# Antibody replacements against a HigA2-like protein

The target is a HigA2-like helix-turn-helix domain-containing protein from a hydrothermal vent metagenome.

Target sequence: MSESYNNVWDALEDDPSKRGNLKIRSELLVSISEEIKNTGETQSHIAEVLGIKQPRVSALVKGKISMFSVDYLLDVAYKLGLHVSMQINDEQAANG

Starting antibody Fv, numbered sequentially along each chain: VH: EVQLQQPGPVLVKPGASVRMSCKASGYELDFLATNWVKQSHGKSLEWIGIISPYGGLTKYNQKFKGKATLTVDTSSSTAYMELNSLTSEDSAVYYCTRQHPFFSPEFYKNYWGQGTSVTVSS VL: DVVLTQTPLSLPVNIGDQASISCKSTKSLLNSEGNTLLDWYLQKPGQSPQLLIYLVSNRASGVPDRFSGSGSGTDFTLKISRVEAEDLGVYYCFQLAYEFTFGSGTKLEIK

All structures and binding effects here are computed predictions, not measurements.

## VL Glu33Gln

In the starting design, the first reference, CDR-L1 Glu33 rests against target Asn6. What does removing its charge do?

Prediction: The replacement is predicted to weaken binding. Gln33 still touches Asn6, so the lost negative charge may be responsible.

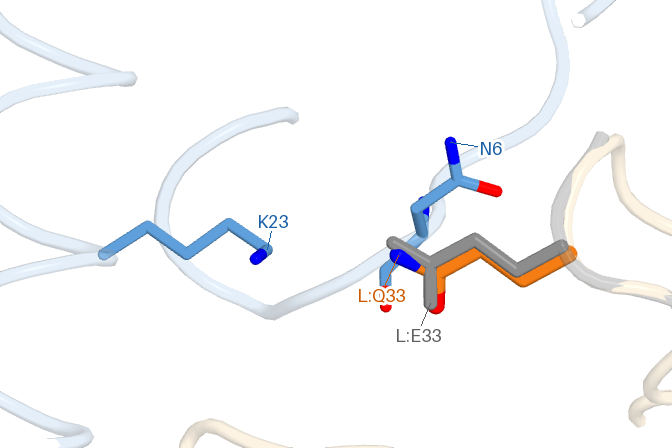
VL Glu33Gln near target Asn6 and Lys23, with old side chains gray, new ones orange and target residues blue. Dashes in these pictures mark polar contacts in a single prediction; the text counts only contacts that most of the models share.

## VH Leu29Phe, VL Leu30Trp/Asn31Lys

CDR-H1 Leu29 contacts target Lys62. In CDR-L1, Leu30 grazes target Ser4, and Asn31 hydrogen-bonds to target Tyr5 and Asn6. How do larger residues fare?

Prediction: Weaker binding is expected. Phe29, Trp30 and Lys31 meet target Ser33, Asn95 and Ser4, respectively. The original hydrogen bonds vanish, as do VL Ser32's to Asn6, a plausible cause.

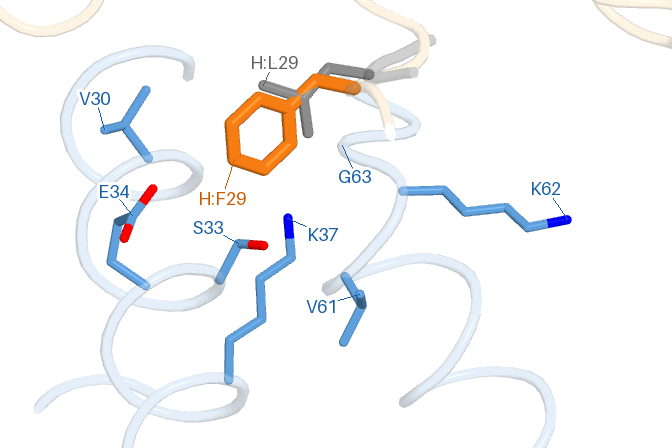
VH Leu29Phe near target Ser33 and Lys62.

## VH Leu29Ser/Asp30Ala, VL Tyr98Leu

VH Leu29 touches target Lys62, while Asp30 bonds to that residue's backbone and pairs with target Lys64. CDR-L3 Tyr98 contacts target Glu3 and Ser4. What follows from shrinking them?

Prediction: This mutant is predicted to weaken binding greatly. Leu98 adds target Ser2, but Ser29 disengages and Ala30 loses both the hydrogen bond and the salt bridge, probably a costly loss.

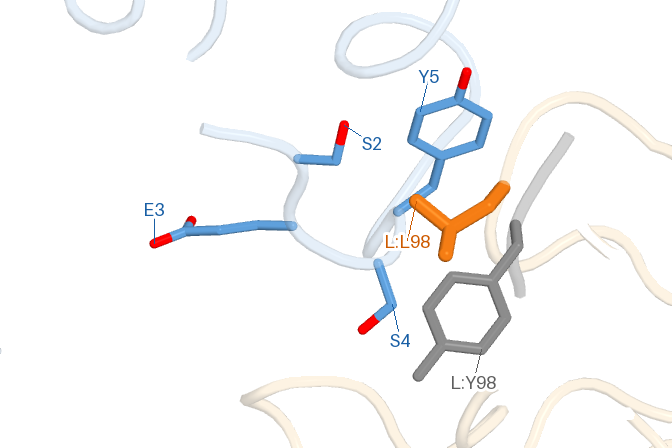
VL Tyr98Leu near target Ser2, Glu3 and Ser4.

## VH Tyr27Phe/Phe31Ser, VL Phe100Leu

In CDR-H1, Tyr27 contacts target Val61, and Phe31 covers target Ser26, Val30, Gly63 and Ile65. CDR-L3 Phe100 meets target Tyr5. What happens when these aromatics change?

Prediction: Modelled binding weakens sharply. Phe27 shifts to target Lys62, Leu100 loses contact, and VH Asp30 loses its backbone bond. Small, polar Ser31 probably leaves a hydrophobic patch uncovered.

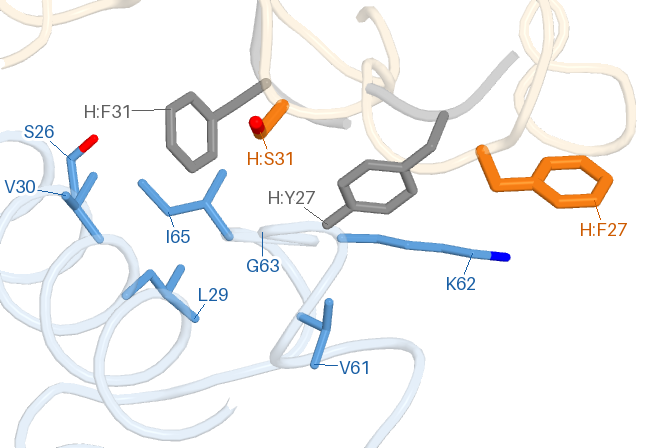
VH Phe31Ser/Tyr27Phe near target Val30, Val61 and Ile65.

## VH Lys59Phe

CDR-H2 Lys59 skims target Tyr5, Ala11 and Leu12. What does an aromatic ring do here?

Prediction: It is predicted to weaken binding. Phe59 settles against Ala11, and VH Tyr54 gains a hydrogen bond to target Arg25, so the contacts leave the result unexplained.

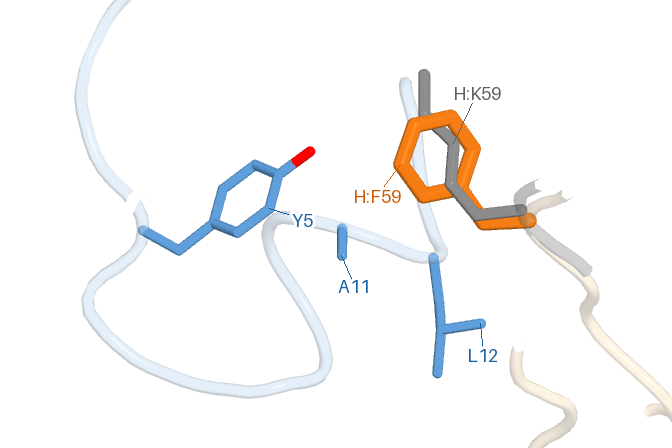
VH Lys59Phe near target Tyr5, Ala11 and Leu12.

## VH Leu29Asn/Lys59Leu, VL Ala97Ile

VH Leu29 touches target Lys62, VH Lys59 brushes target Tyr5, Ala11 and Leu12, and CDR-L3 Ala97 shares a backbone hydrogen bond with Tyr5. How does this combination fare?

Prediction: Much weaker binding is predicted. Asn29 adds target Gly63, Leu59 remains peripheral, and Ile97 keeps its bond while adding target Ser4. These contacts offer no clear cause.

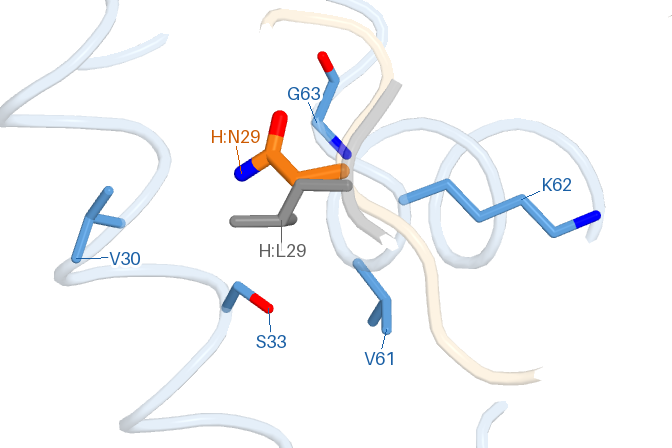
VH Leu29Asn near target Lys62 and Gly63.

## VH Phe102Leu

CDR-H3 Phe102 lies against target helix residues Ser26, Glu27 and Val30. What does leucine do in its place?

Prediction: Leucine is predicted to strengthen binding, and this mutant becomes the reference. It keeps Ser26 and Glu27, while VL Glu33 gains a salt bridge to target Lys23. The smaller side chain may fit the helix more comfortably.

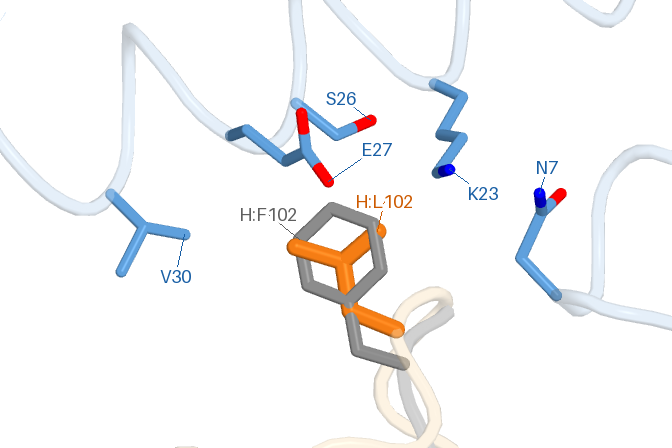
VH Phe102Leu near target Ser26, Glu27 and Val30.

## VH Ser52Leu/Phe103Ile, VL Tyr98Met

CDR-H2 Ser52 grazes target Trp9 and Leu12, CDR-H3 Phe103 spans target Tyr5 through Val8, and VL Tyr98 contacts target Glu3 and Ser4. How do aliphatic replacements fare?

Prediction: They are predicted to weaken binding substantially. Leu52 presses against Val8, Trp9 and Leu12, but Ile103 loses Tyr5 and Asn6, and Met98 loses Ser4. Poorer coverage of the target's N-terminal stretch may be responsible.

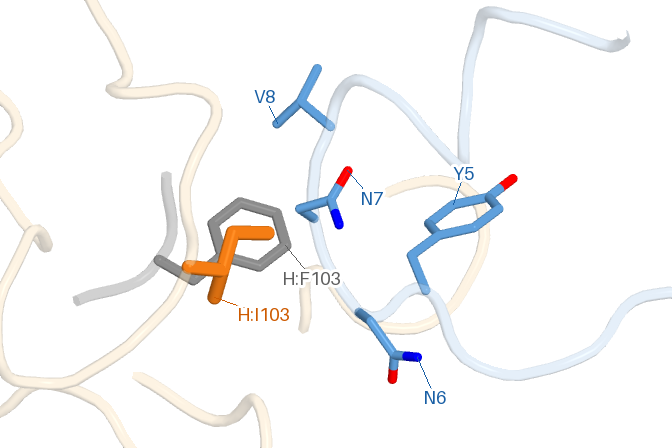
VH Phe103Ile near target Tyr5 through Val8.

## VH Glu28Thr/Pro101Ala/Phe107Leu

CDR-H1 Glu28 brushes target Lys62. In CDR-H3, Pro101 bonds to target Val8's backbone and touches target Trp9, while Phe107 meets target Val30. What does trimming them do?

Prediction: Computed binding weakens. Thr28 and Leu107 keep the old contacts, and Ala101 keeps the backbone bond, but it may be too small to cover Trp9.

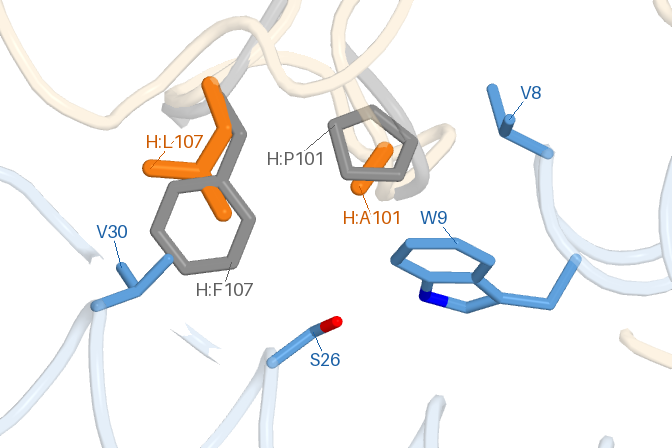
VH Pro101Ala/Phe107Leu near target Val8, Trp9 and Val30.

## VH Leu29Ser/Ala33Val/Pro101Val

Leu29 now only skims the target around Lys62, CDR-H1 Ala33 has no stable contact, and Pro101 engages target Val8 and Trp9. What do serine and two valines bring?

Prediction: Together they are predicted to strengthen binding, giving a new reference. Ser29 stays marginal, Val101 preserves proline's contacts, and Val33 reaches Val8, perhaps improving the hydrophobic fit.

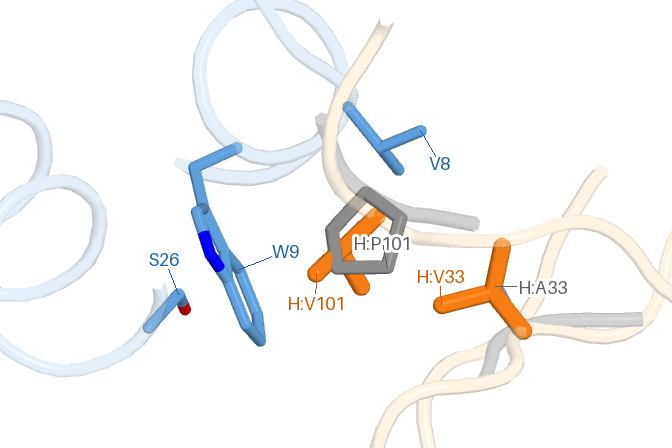
VH Pro101Val/Ala33Val near target Val8 and Trp9.

## VH Val101Pro

Val101 bonds to target Val8's backbone and touches target Trp9. What if proline returns?

Prediction: The reversal is predicted to weaken binding, so valine itself helps here. Pro101 engages both residues, but VH Tyr54 loses Trp9 and target Leu22, suggesting that the rigid ring disturbs the surrounding fit.

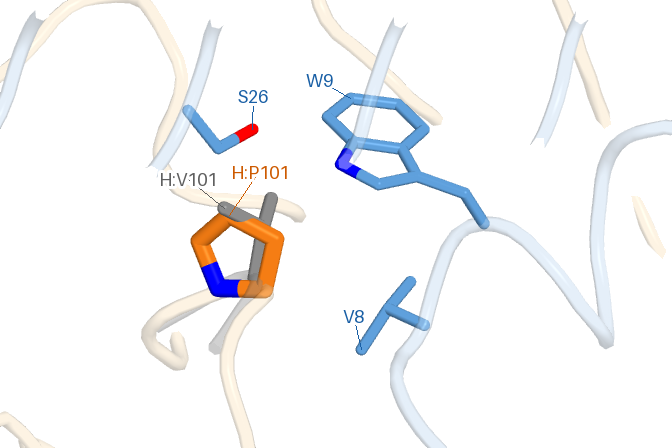
VH Val101Pro near target Val8 and Trp9.

## VH Phe31Leu/Gly55Lys/Phe107Leu

Phe31 now contacts target Leu29, Val30, Ser33, Lys62 and Gly63. CDR-H2 Gly55 has no steady partner, and Phe107 meets target Val30 and Glu34. How does this set fare?

Prediction: Stronger binding is expected, and the mutant becomes the reference. Leu31 sits against target Ser26, Gly63 and Ile65, Leu107 keeps Val30, and Lys55 stays unengaged. VH Ser29 gains a hydrogen bond to Lys62's backbone. CDR-H1 may seat better, though no replacement is isolated.

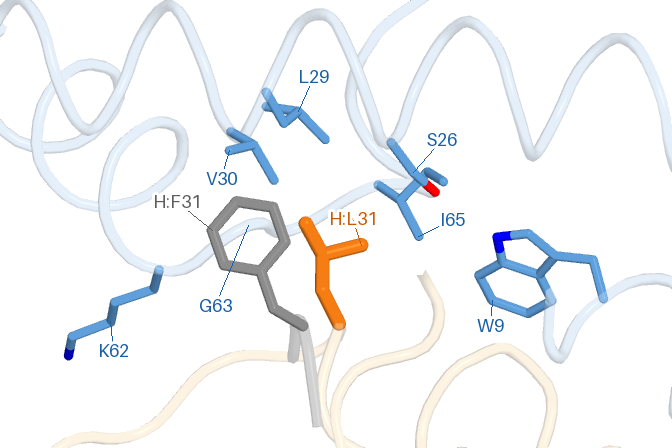
VH Phe31Leu near target Ser26, Gly63 and Ile65.

## VH Glu28Gln/Ser52Thr/Tyr54Phe

Glu28 grazes target Lys62, and Ser52 grazes target Trp9 and Leu12. CDR-H2 Tyr54 contacts target Trp9, Leu22, Ile65 and Ser66. What do conservative replacements do?

Prediction: Modelled binding barely changes, and the reference stands. Gln28 remains peripheral, Thr52 packs more closely, and Phe54 keeps tyrosine's partners, suggesting that the hydroxyl is dispensable.

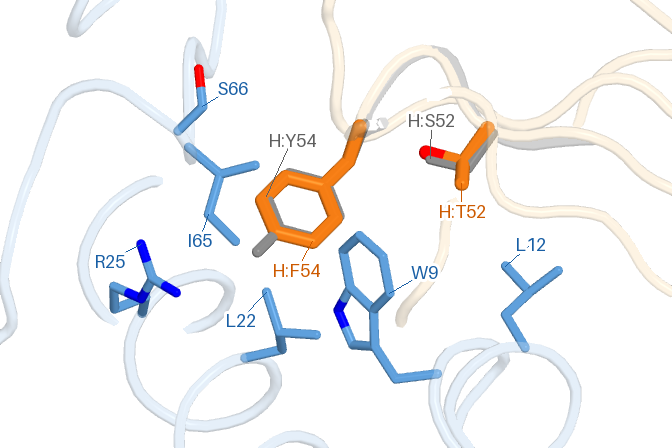
VH Tyr54Phe/Ser52Thr near target Trp9, Leu12 and Ile65.

## VH Tyr27Val/Tyr54His, VL Tyr98Asn

VH Tyr27 brushes target Val61, VH Tyr54 covers the patch around target Trp9, and VL Tyr98 meets target Glu3 and Ser4. What follows from replacing these tyrosines?

Prediction: Binding is predicted to stay similar, so the reference remains. Val27 disengages and Asn98 makes only light contact. His54 keeps the patch and hydrogen-bonds to target Ser66, possibly offsetting those losses.

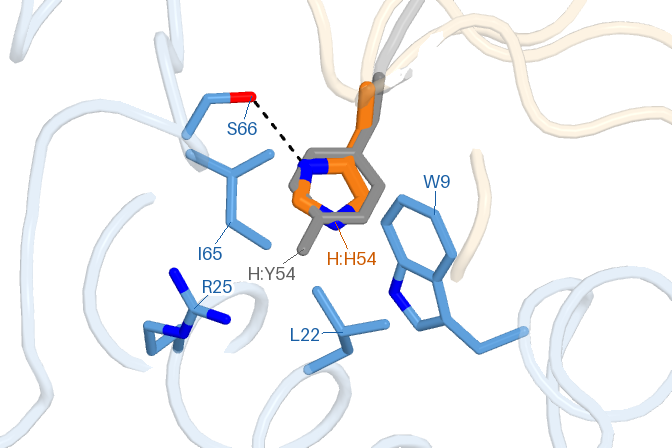
VH Tyr54His near target Trp9, Leu22 and Ser66.

## VH Leu31Tyr/Val33Pro, VL Lys27His

VH Leu31 contacts target Ser26, Gly63 and Ile65, VH Val33 meets target Val8, and CDR-L1 Lys27 skims target Ser2. How do ring-bearing residues fare?

Prediction: They are predicted to weaken binding. Tyr31 trades Ser26 for target Val30, His27 grazes target Met1, and Pro33 loosens against Val8. Either VH replacement could spoil the fit.

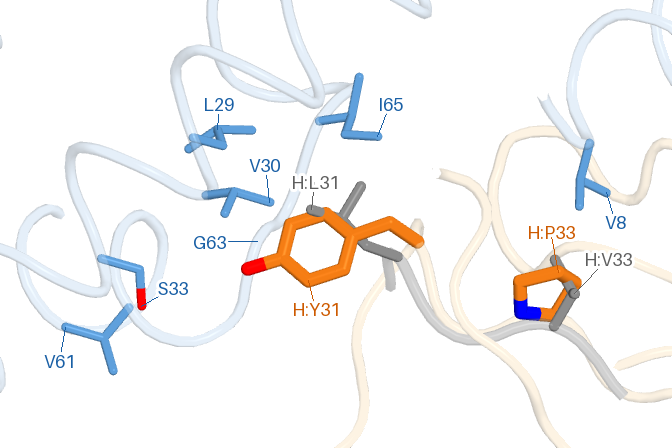
VH Leu31Tyr/Val33Pro near target Val8, Val30 and Ile65.

## VH Leu31Phe/Phe103Pro, VL Asn35Arg

VH Leu31 touches target Ser26, Gly63 and Ile65, and VH Phe103 spans target Tyr5 through Val8. CDR-L1 Asn35 has no lasting contact. What is the combined effect?

Prediction: Weaker binding is predicted. Phe31 trades Ile65 for target Leu29 and Val30, and Arg35 finds no partner. Pro103 retains only target Asn7, a likely cost.

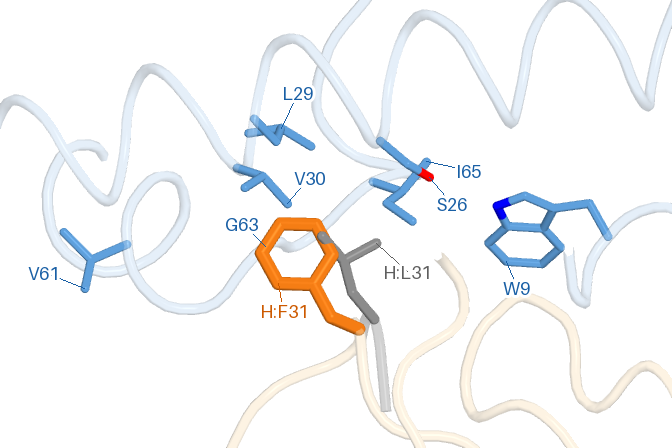
VH Leu31Phe near target Leu29, Val30 and Ile65.

## VL Phe100Met

Phe100 rests against target Tyr5. What does flexible methionine do?

Prediction: Expected binding is essentially unchanged, and the reference stays. Met100 loses the contact, which apparently contributes little.

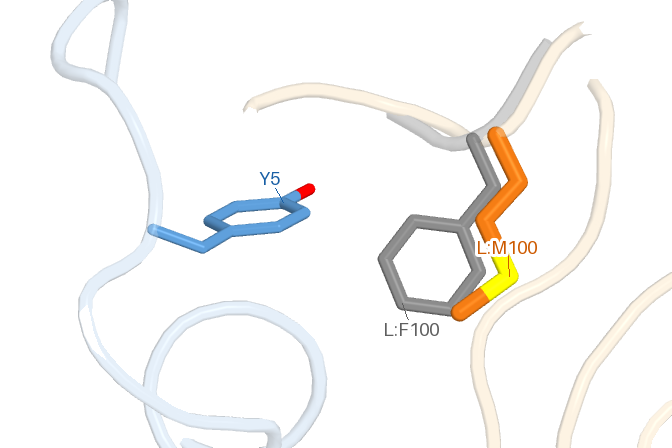
VL Phe100Met near target Tyr5.

## VL Glu33Asp

Glu33 touches target Asn6 and forms a salt bridge with target Lys23. What does a shorter acid do?

Prediction: It is predicted to leave binding about the same and is not adopted. Asp33 keeps Asn6 but loses the bridge. Given the glutamine result, negative charge may matter more than that particular pairing.

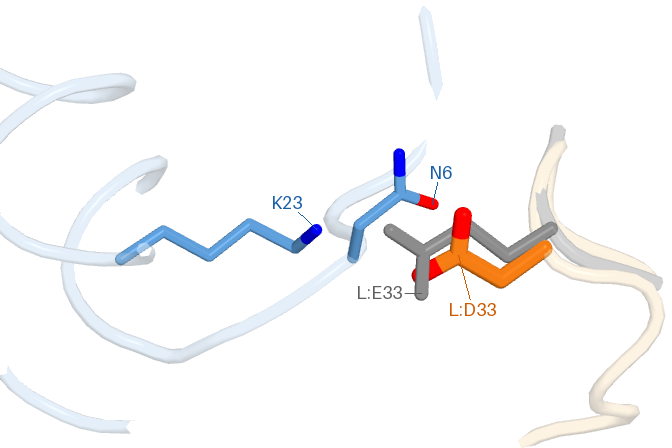
VL Glu33Asp near target Asn6 and Lys23.

## The final design

The best design carries VH Leu29Ser/Phe31Leu/Ala33Val/Gly55Lys/Pro101Val/Phe102Leu/Phe107Leu, with VL unchanged. It is predicted to bind far more strongly than the starting antibody, through a confidently modelled interface.

Final sequence: VH: EVQLQQPGPVLVKPGASVRMSCKASGYESDLLVTNWVKQSHGKSLEWIGIISPYKGLTKYNQKFKGKATLTVDTSSSTAYMELNSLTSEDSAVYYCTRQHVLFSPELYKNYWGQGTSVTVSS VL: DVVLTQTPLSLPVNIGDQASISCKSTKSLLNSEGNTLLDWYLQKPGQSPQLLIYLVSNRASGVPDRFSGSGSGTDFTLKISRVEAEDLGVYYCFQLAYEFTFGSGTKLEIK

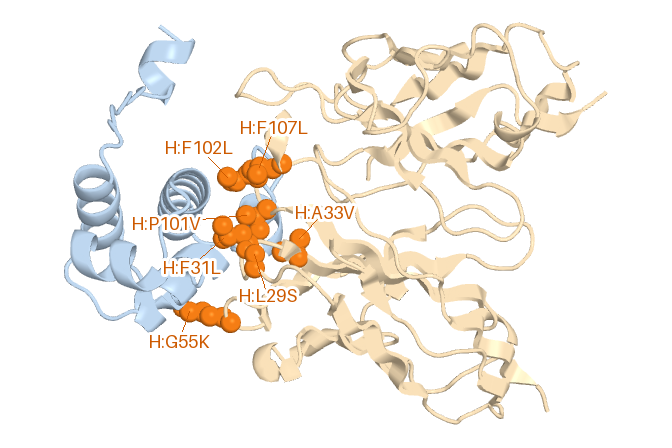
The final complex, with the target pale blue, the antibody pale orange and side chains that differ from the start as orange spheres.

## What this target wants

Along the target's N-terminal stretch, the predictions favor hydrogen bonds from VL Asn31, Ser32 and Ala97, an acid at VL 33, and the broad ring of VH Phe103. Around target Val8 and Trp9, they favor valines at VH 33 and 101, plus an aromatic ring at VH 54.

Against the helix bearing target Ser26 and Val30, the predictions favor leucines at VH 31, 102 and 107, although only 102 is tested alone. At target Lys62 and Lys64, they favor keeping VH Asp30's backbone bond and salt bridge.

Avoid Gln at VL 33, Phe at VH 59 and a return to Pro at VH 101, each predicted to weaken binding by itself. Evidence from combined replacements also argues against Ser at VH 31 and against replacing VH Asp30, VH Phe103 or VL Asn31.